The target is an ester cyclase, or possibly one domain of it.

Target sequence: MSELQDLVEELYRQFSEDDWADAERIFSPDVVTVAPGSEPLHGVEPFKAYAAGFHRAAPDARIALTQVVAESGTAIACEGVFSGTNTGPLVGPMGELPATGRSFELPFCDVFDVEEGKITSHRVYFDQMAFLGQLGLIPGQ

Starting nanobody, numbered sequentially along the chain: DVQLVESGGGLVQPGGSLRLSCAASESNIIFYDMAWYRQGPGEQRELVAVIGIGGTPNYADSVKGRFTISRDNAKNMVYLLMSNLRPEDTAVYYCNRLMAGPWGQGTQVTVSS

A model of the two together, with the target as the first chain:
């Protein structure tokens, strides 16, 4: 529909297919990614490493766009769903945790800034407690 | 970079109490779920307690009813009040954001008769 939405859908496709061969077509080399629980990730390679952690934990992981919430000039805000099955190890504060076998379905919000047809800022919002809770990794739940 | 400094550990007798403190210096903790972890000798680090952004706590079964996690967002501090301590609570205790590294120095708690 919009050129900004096309970039987001391409990002979600590259993530879902675990295929970053064309990442430079959608990301500025200086892109900054901010996500829950991490320091800002500077550049495409740290973002790809962040994404790879999810695919290691859930090889069937997918993200799907559910709604474009707002679009203004060179910025777009989206809602989506992150889903998969935890059949691989999850790297966390306690080291590598064995797979739990549990499925998850997690709503999230992404906000992007785009310059010259490439993403320069990627800000990810999701409920970490909900995610870890679905996997059975929050104690006493 | 978020720097977190743990303090308040020490040597106590079984049944004793300690309050651990975690001071954050570079980021405002109001945006993060915060957690206490511990690592005993030769053991893997384990999650002991977590406190959500909204203040909801969760505890490992081994410490539930004895430990209380709290946060003071105005002071940028997280606390772990440990009561009725047992020898198996002996460990280095670490504070961090939920699902984050790297680790600080931690604070040693030793429970010994």
């Amino acid at each position: 529909m919009s050129e900004l939405q096309d970039l987001v859908e391409e990002l979600y496709r590259q993530f879902s297919e675990d295929d970053w061969a064309d990442a430079e077509r959608i990301f500025s080399p200086d892109v900054v990614t901010v996500a829950p629980g991490s320091e800002p990730l500077h550049g495409v390679e740290p973002f790809k490493a962040y994404a790879a952690g999810f695919h290691r934990a859930a090889p069937d992981a997918r993200i799907a766009l559910t709604q474009v919430v707002a679009e203004s000039g060179t910025a777009i805000a989206c809602e989506g769903v992150f889903s998969g099955t935890n059949t691989g190890p999850l790297v966390g504060p306690m080291g590598e945790l064995p797979a739990t076998g549990r499925s998850f379905e997690l709503p999230f919000c992404d906000v992007f800034d785009v310059e010259e047809g490439k993403i320069t800022s990627h800000r990810v919002y999701f409920d970490q407690m909900a995610f870890l809770g679905q996997l059975g990794l929050i104690p006493g739940q | 970079d978020v720097q977190l400094v743990e303090s308040g550990g020490g040597l106590v007798q079984p049944g004793g109490s300690l309050r651990l403190s975690c001071a954050a210096s570079e980021s405002n903790i109001i945006f993060y779920d915060m957690a206490w972890y511990r690592q005993g000798p030769g053991e893997q680090r384990e999650l002991v307690a977590v406190i959500g952004i909204g203040g909801t706590p969760n505890y490992a079964d081994s410490v539930k009813g004895r430990f209380t996690i709290s946060r003071d967002n105005a002071k940028n501090m997280v606390y772990l009040l440990m009561s009725n301590l047992r020898p198996e609570d002996t460990a280095v205790y670490y504070c961090n954001r939920l699902m984050a590294g790297p680790w600080g120095q931690g604070t040693q708690v030793t429970v010994s008769s």

The structures and binding effects described here may be plausible, but all are computed and none is measured.

The first round pairs Y59N in the binder's CDR2 with M99S in CDR3, and computed binding goes down. Originally, Tyr59 forms a backbone hydrogen bond with target Gly140, while Met99 rests against target Pro93 and Leu132. The variant cannot be placed reliably. Serine probably leaves that hydrophobic patch uncovered, although either swap could be responsible. The starting design remains the baseline.

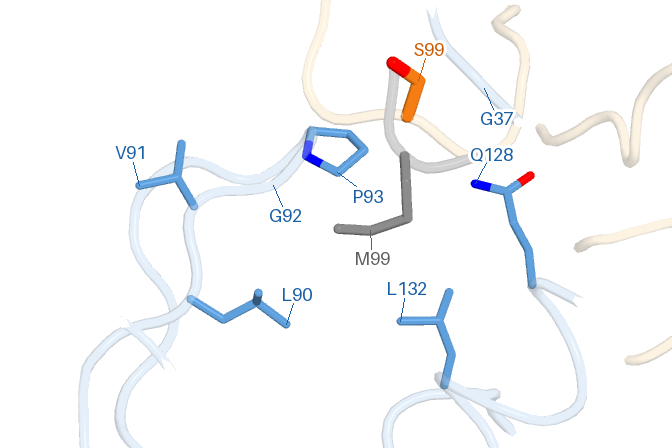
M99S laid onto the earlier pose near target Pro93 and Leu132, with the old side chain gray, the new one orange and target residues blue. In every panel, a dashed line is a polar contact in that particular model; the text follows the consensus of the predictions, so the two can differ.

With A100I in CDR3, computed binding goes up. The binder's Ala100 only grazes target Gly37 and Pro93, whereas Ile100 settles against Gly37 and Glu39. The larger, branched side chain seems to fill space along this target loop that a methyl group cannot reach. This design becomes the baseline.

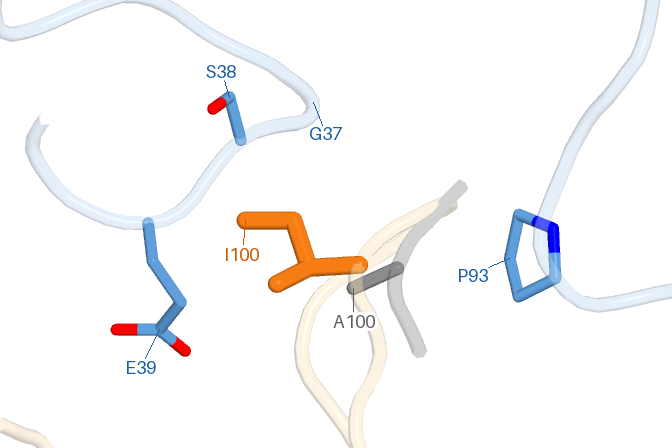
A100I beside target Gly37, Ser38, Glu39 and Pro93.

Next comes L98F, also in CDR3, and computed binding goes down sharply. The binder's Leu98 nestles against the helical target residues Gln128, Met129 and Leu132, but with phenylalanine no dependable pose emerges. Both side chains are hydrophobic, so the likely problem is the size and flat shape of the ring. Leucine stays.

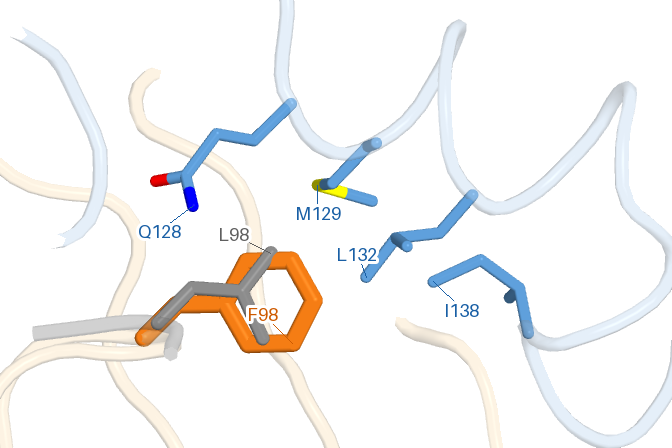
L98F with target Gln128, Met129, Leu132 and Ile138.

Combining D33T in CDR1 with Y59F sends computed binding far down. In the baseline, the binder's Asp33 lies against target Met129 and Tyr59 bonds to the backbone of target Gly140. The variant's placement is uncertain. One swap removes a charge and the other a hydroxyl, and their effects cannot be separated.

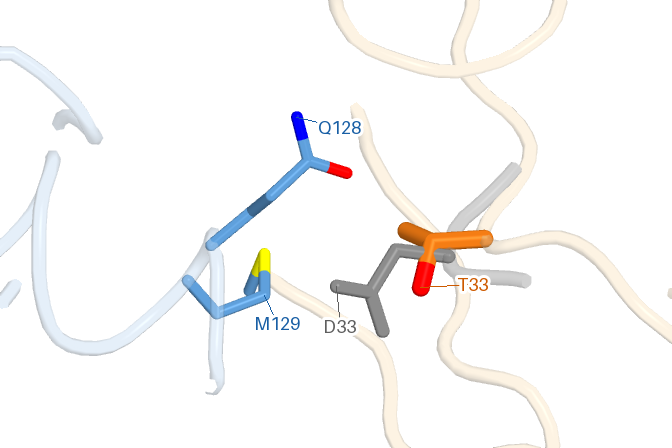
D33T near target Gln128 and Met129.

D33Y and I100G follow together, and computed binding again goes down steeply. The swaps put a ring where the binder meets target Met129 and remove the side chain that meets Gly37 and Glu39. With no convincing complex to inspect, crowding at one site and lost packing at the other are both possible.

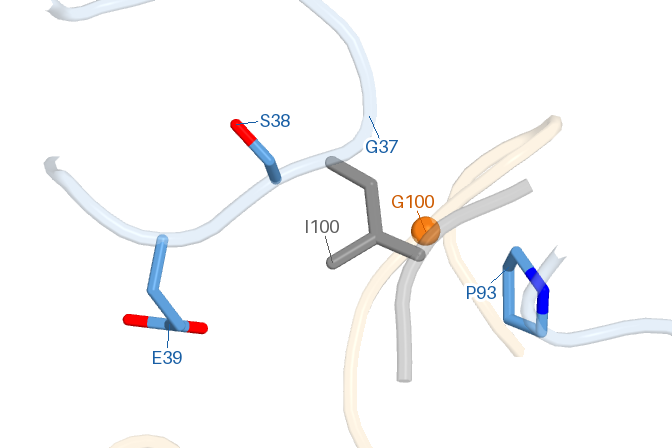
I100G beside target Gly37, Ser38, Glu39 and Pro93.

For D33W with I100Y, computed binding goes down by a wide margin. Aromatics now replace both the binder's aspartate at target Met129 and its isoleucine at Gly37 and Glu39, and the pose is unresolved. Either ring may exceed the available room.

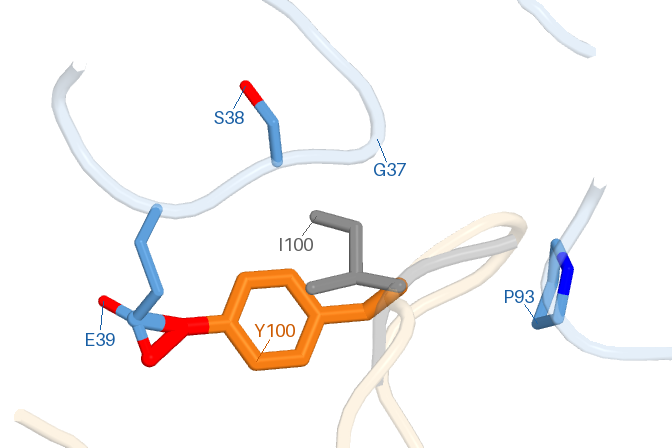
I100Y beside target Gly37, Ser38, Glu39 and Pro93.

The single CDR2 swap V50F takes computed binding a long way down. The binder's Val50 is another neighbor of target Met129, and the phenylalanine variant finds no trustworthy fit. As at position 98, a compact aliphatic side chain appears to suit this surface better than a ring.

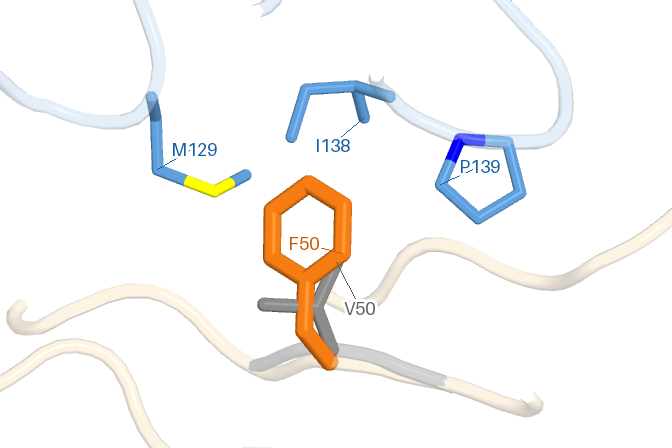
V50F laid onto the earlier pose near target Met129, Ile138 and Pro139.

When I100R and P102L are made together in CDR3, computed binding goes down heavily. The binder's Ile100 lies along target Gly37 and Glu39, while Pro102 has no lasting partner. Arginine could in principle pair with Glu39, but no reliable pose supports that. Lost isoleucine packing or a loop loosened by removing proline might explain the drop. The A100I design is still the baseline.

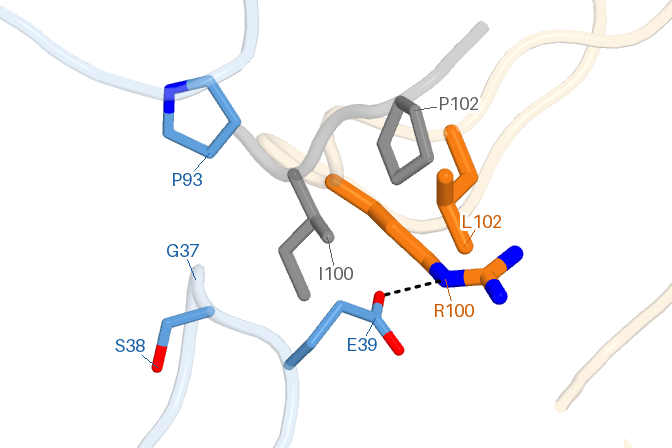
I100R and P102L with target Gly37, Ser38, Glu39 and Pro93.

The next round joins P57A in CDR2 to G101E in CDR3, and computed binding goes up. Binder position 57 makes no steady contact before or after. Gly101 brushes target Glu39 and Pro93, and Glu101 brushes Gly92 and Pro93.

The clearer change is in the binder's framework: Tyr37 now leans on target Pro93 and Arg45 hydrogen-bonds to its backbone, while Trp103 loses contact with it. This rearrangement may account for the gain, but neither swap can be credited alone. Both enter the baseline.

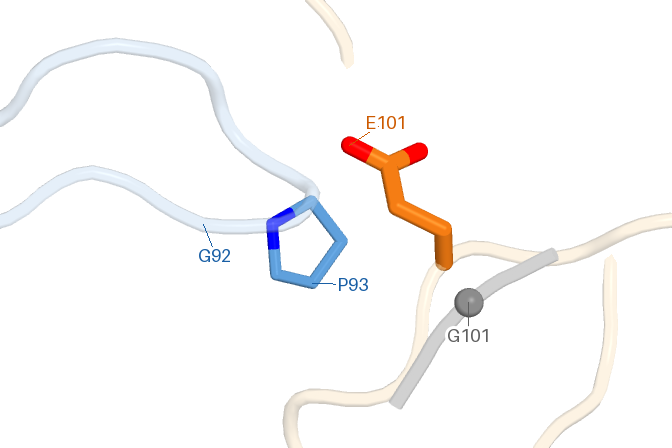
G101E beside target Gly92 and Pro93.

After Y59S, computed binding goes up again. The binder's Ser59 keeps the hydrogen bond to target Gly140, which runs between backbones and needs no ring. Elsewhere, binder Tyr37 loses target Met94, and binder Asp33 comes close to the similarly charged target Asp127. These contacts do not explain the improvement. Ser59 is carried forward.

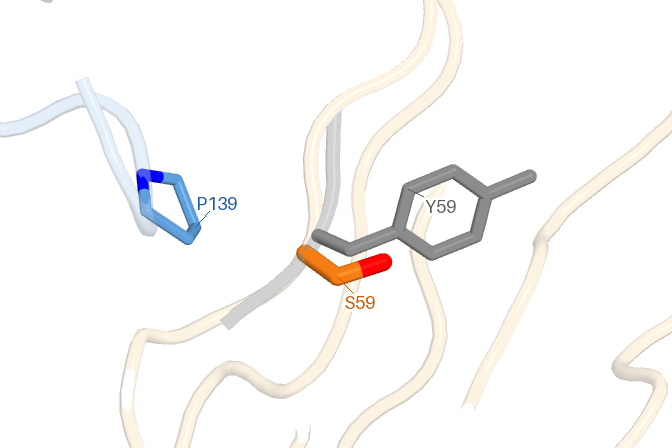
Y59S near target Pro139.

T56S in CDR2 leaves computed binding about level. Threonine and serine at this binder position both only skim target Met129, so the extra methyl group seems to contribute little. The baseline keeps Thr56.

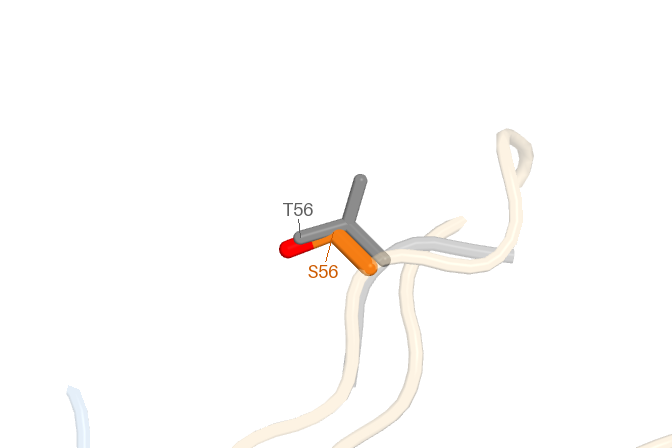
T56S, with no target residue close enough to be drawn.

I100G now comes on its own, and computed binding goes down drastically. In the current baseline, the binder's Ile100 fits against target Gly37 and Ser38, whereas glycine makes only glancing contact with Gly37 and Pro93. Binder Arg45 also loses its hydrogen bond to target Pro93, and binder Met99 leaves target Met94.

New contacts from binder Tyr37 to target Met94 and from binder Trp103 to target Pro93 evidently do not compensate. Glycine removes packing and adds flexibility, which may unsettle the surrounding interface. Isoleucine stays.

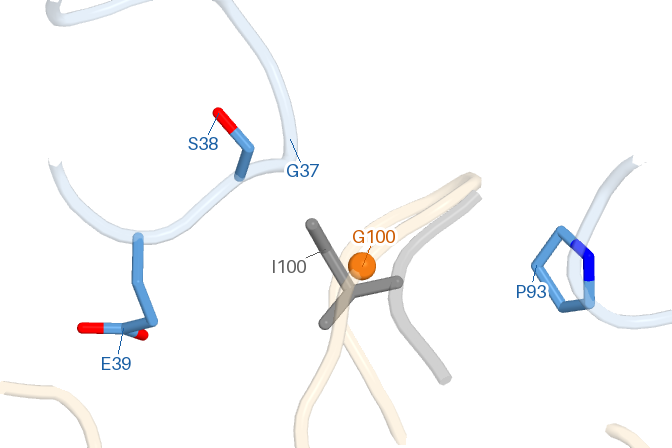
I100G against target Gly37, Ser38, Glu39 and Pro93.

Two reversions, S59Y and I100A, bring computed binding well down. The binder's Tyr59 retains the backbone bond to target Gly140, but Ala100 exchanges close packing with target Gly37 and Ser38 for a faint touch on Gly37 and Pro93. Binder Val50 loses target Pro139 and binder Met99 loses target Met94, which binder Tyr37 picks up. Both reversions undo earlier predicted gains, so both may contribute.

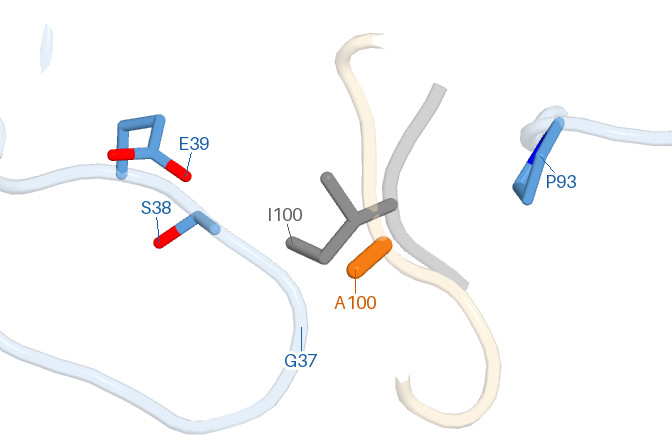
I100A, from the paired reversion, near target Gly37, Ser38, Glu39 and Pro93.

With I100A alone, computed binding goes down, though less severely. Alanine again gives up the close fit to target Gly37 and Ser38, and only grazes Gly37 and Pro93. Binder Tyr37 gains target Met94 and binder Pro102 gains target Glu39, without making up the loss.

The milder drop suggests that restoring Tyr59 added to the previous round's cost. At position 100, isoleucine outperforms alanine and alanine outperforms glycine, consistent with a space that rewards moderate hydrophobic bulk. The baseline is unchanged.

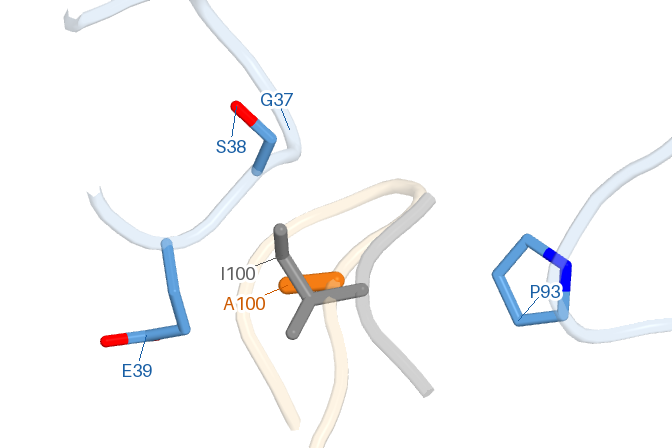
I100A beside target Gly37, Ser38, Glu39 and Pro93.

Computed binding is essentially unmoved by I30A in CDR1. Neither isoleucine nor alanine at this binder position holds a contact with the target, which probably explains the tolerance. The swap is not kept.

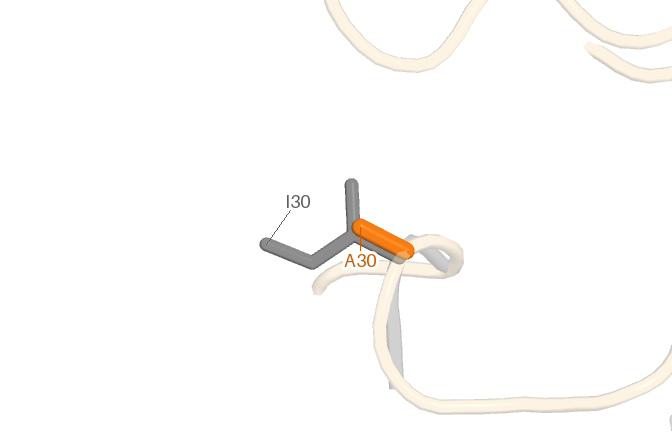
I30A, with no target residue near enough to appear.

Pairing D33W with V50W drives computed binding down sharply. The binder's Asp33 and Val50 both touch target Met129, and Val50 also reaches Pro139. Replacing Asp33 would remove possible repulsion from target Asp127, yet the variant has no credible pose. Two tryptophans probably overcrowd the space around Met129.

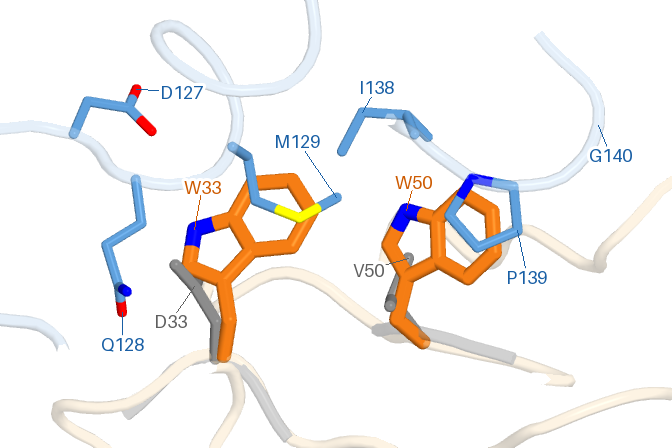
D33W and V50W laid onto the earlier pose near target Asp127, Met129 and Pro139.

Under D33H and L98F, computed binding goes far down. Histidine replaces the binder's acid beside target Asp127 and Met129, phenylalanine replaces its leucine against Met129 and Leu132, and the placement becomes unreliable. L98F alone caused a large drop on an earlier baseline, so this says little about histidine.

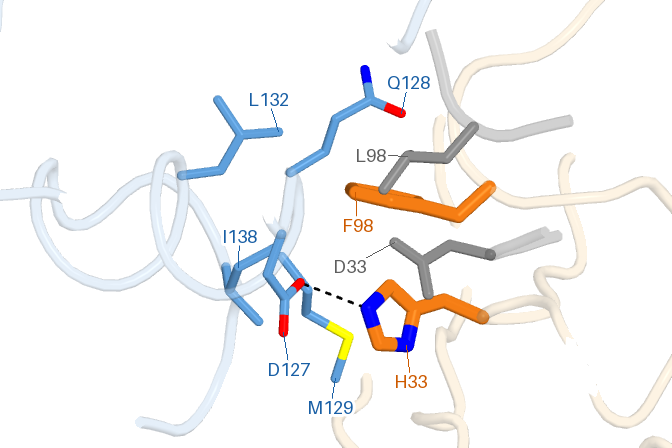
L98F and D33H with target Asp127, Gln128, Met129, Leu132 and Ile138.

N58L in CDR2 accompanied by L98I makes computed binding go down steeply. In the baseline, the binder's Asn58 rests on target Ile138 and Leu98 on Met129 and Leu132. Both swaps look chemically compatible with those hydrophobic partners, but the variant cannot be positioned with confidence. Isoleucine's branch near the backbone may fit poorly, or asparagine's polar group may matter. Neither swap is kept.

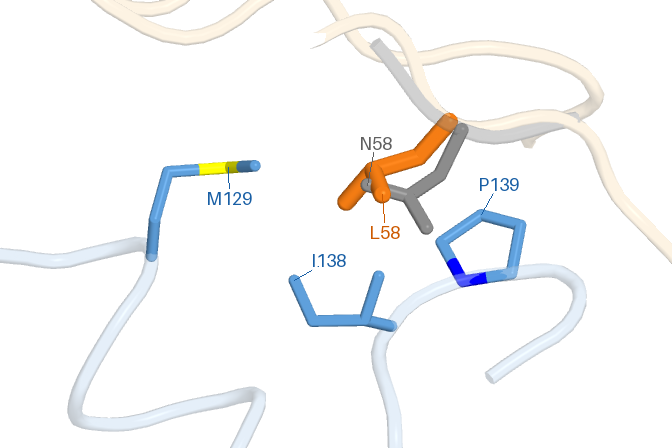
N58L laid onto the earlier pose near target Met129, Ile138 and Pro139.

The best design overall carries P57A, Y59S, A100I and G101E. Its computed binding is far above that of the start, and its interface is predicted with confidence.

Final sequence: DVQLVESGGGLVQPGGSLRLSCAASESNIIFYDMAWYRQGPGEQRELVAVIGIGGTANSADSVKGRFTISRDNAKNMVYLLMSNLRPEDTAVYYCNRLMIEPWGQGTQVTVSS

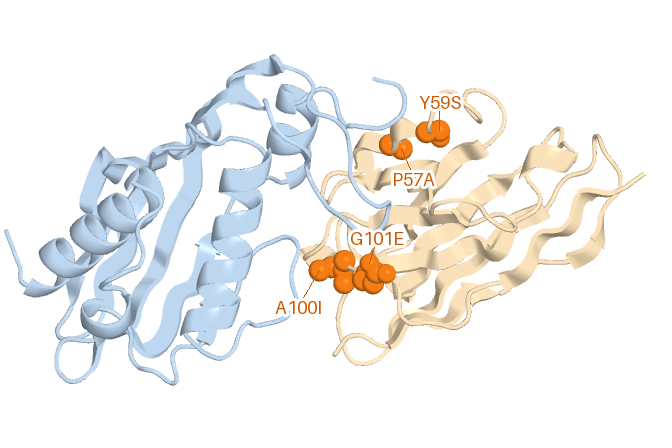
The final complex, with the target pale blue, the binder pale orange and side chains that differ from the start as orange spheres.

For this target, the predictions favor well-fitted, nonaromatic hydrophobic side chains in CDR3. Binder Leu98 covers target Met129 and Leu132, Met99 spans target Pro93, Met94 and Leu132, and Ile100 lies along target Gly37 and Ser38. A compact Val50 on the binder meets target Met129 and Pro139. The evidence is most direct for positions 50, 98 and 100, which were each changed alone.

Around this core, the modelled binder uses Arg97 for a salt bridge to target Glu39, and Gln44 and Arg45 for hydrogen bonds to the backbones of target Met94 and Pro93. Binder Tyr37 and Glu101 rest on target Pro93, binder Leu47 on Met94 and Pro139, and binder Asn58 on Ile138. Target Gly140 bonds to binder Lys64 and to the backbone of position 59, where serine is favored over tyrosine. Ala57 and Glu101 are supported only as a pair, while positions 30 and 56 tolerate the smaller residues tried.

The predictions argue against phenylalanine at binder positions 50 and 98, and against shrinking Ile100. They also suggest caution with Asp33 despite its nearness to target Asp127: every variant replacing it has much lower computed binding, although each also carries a second swap.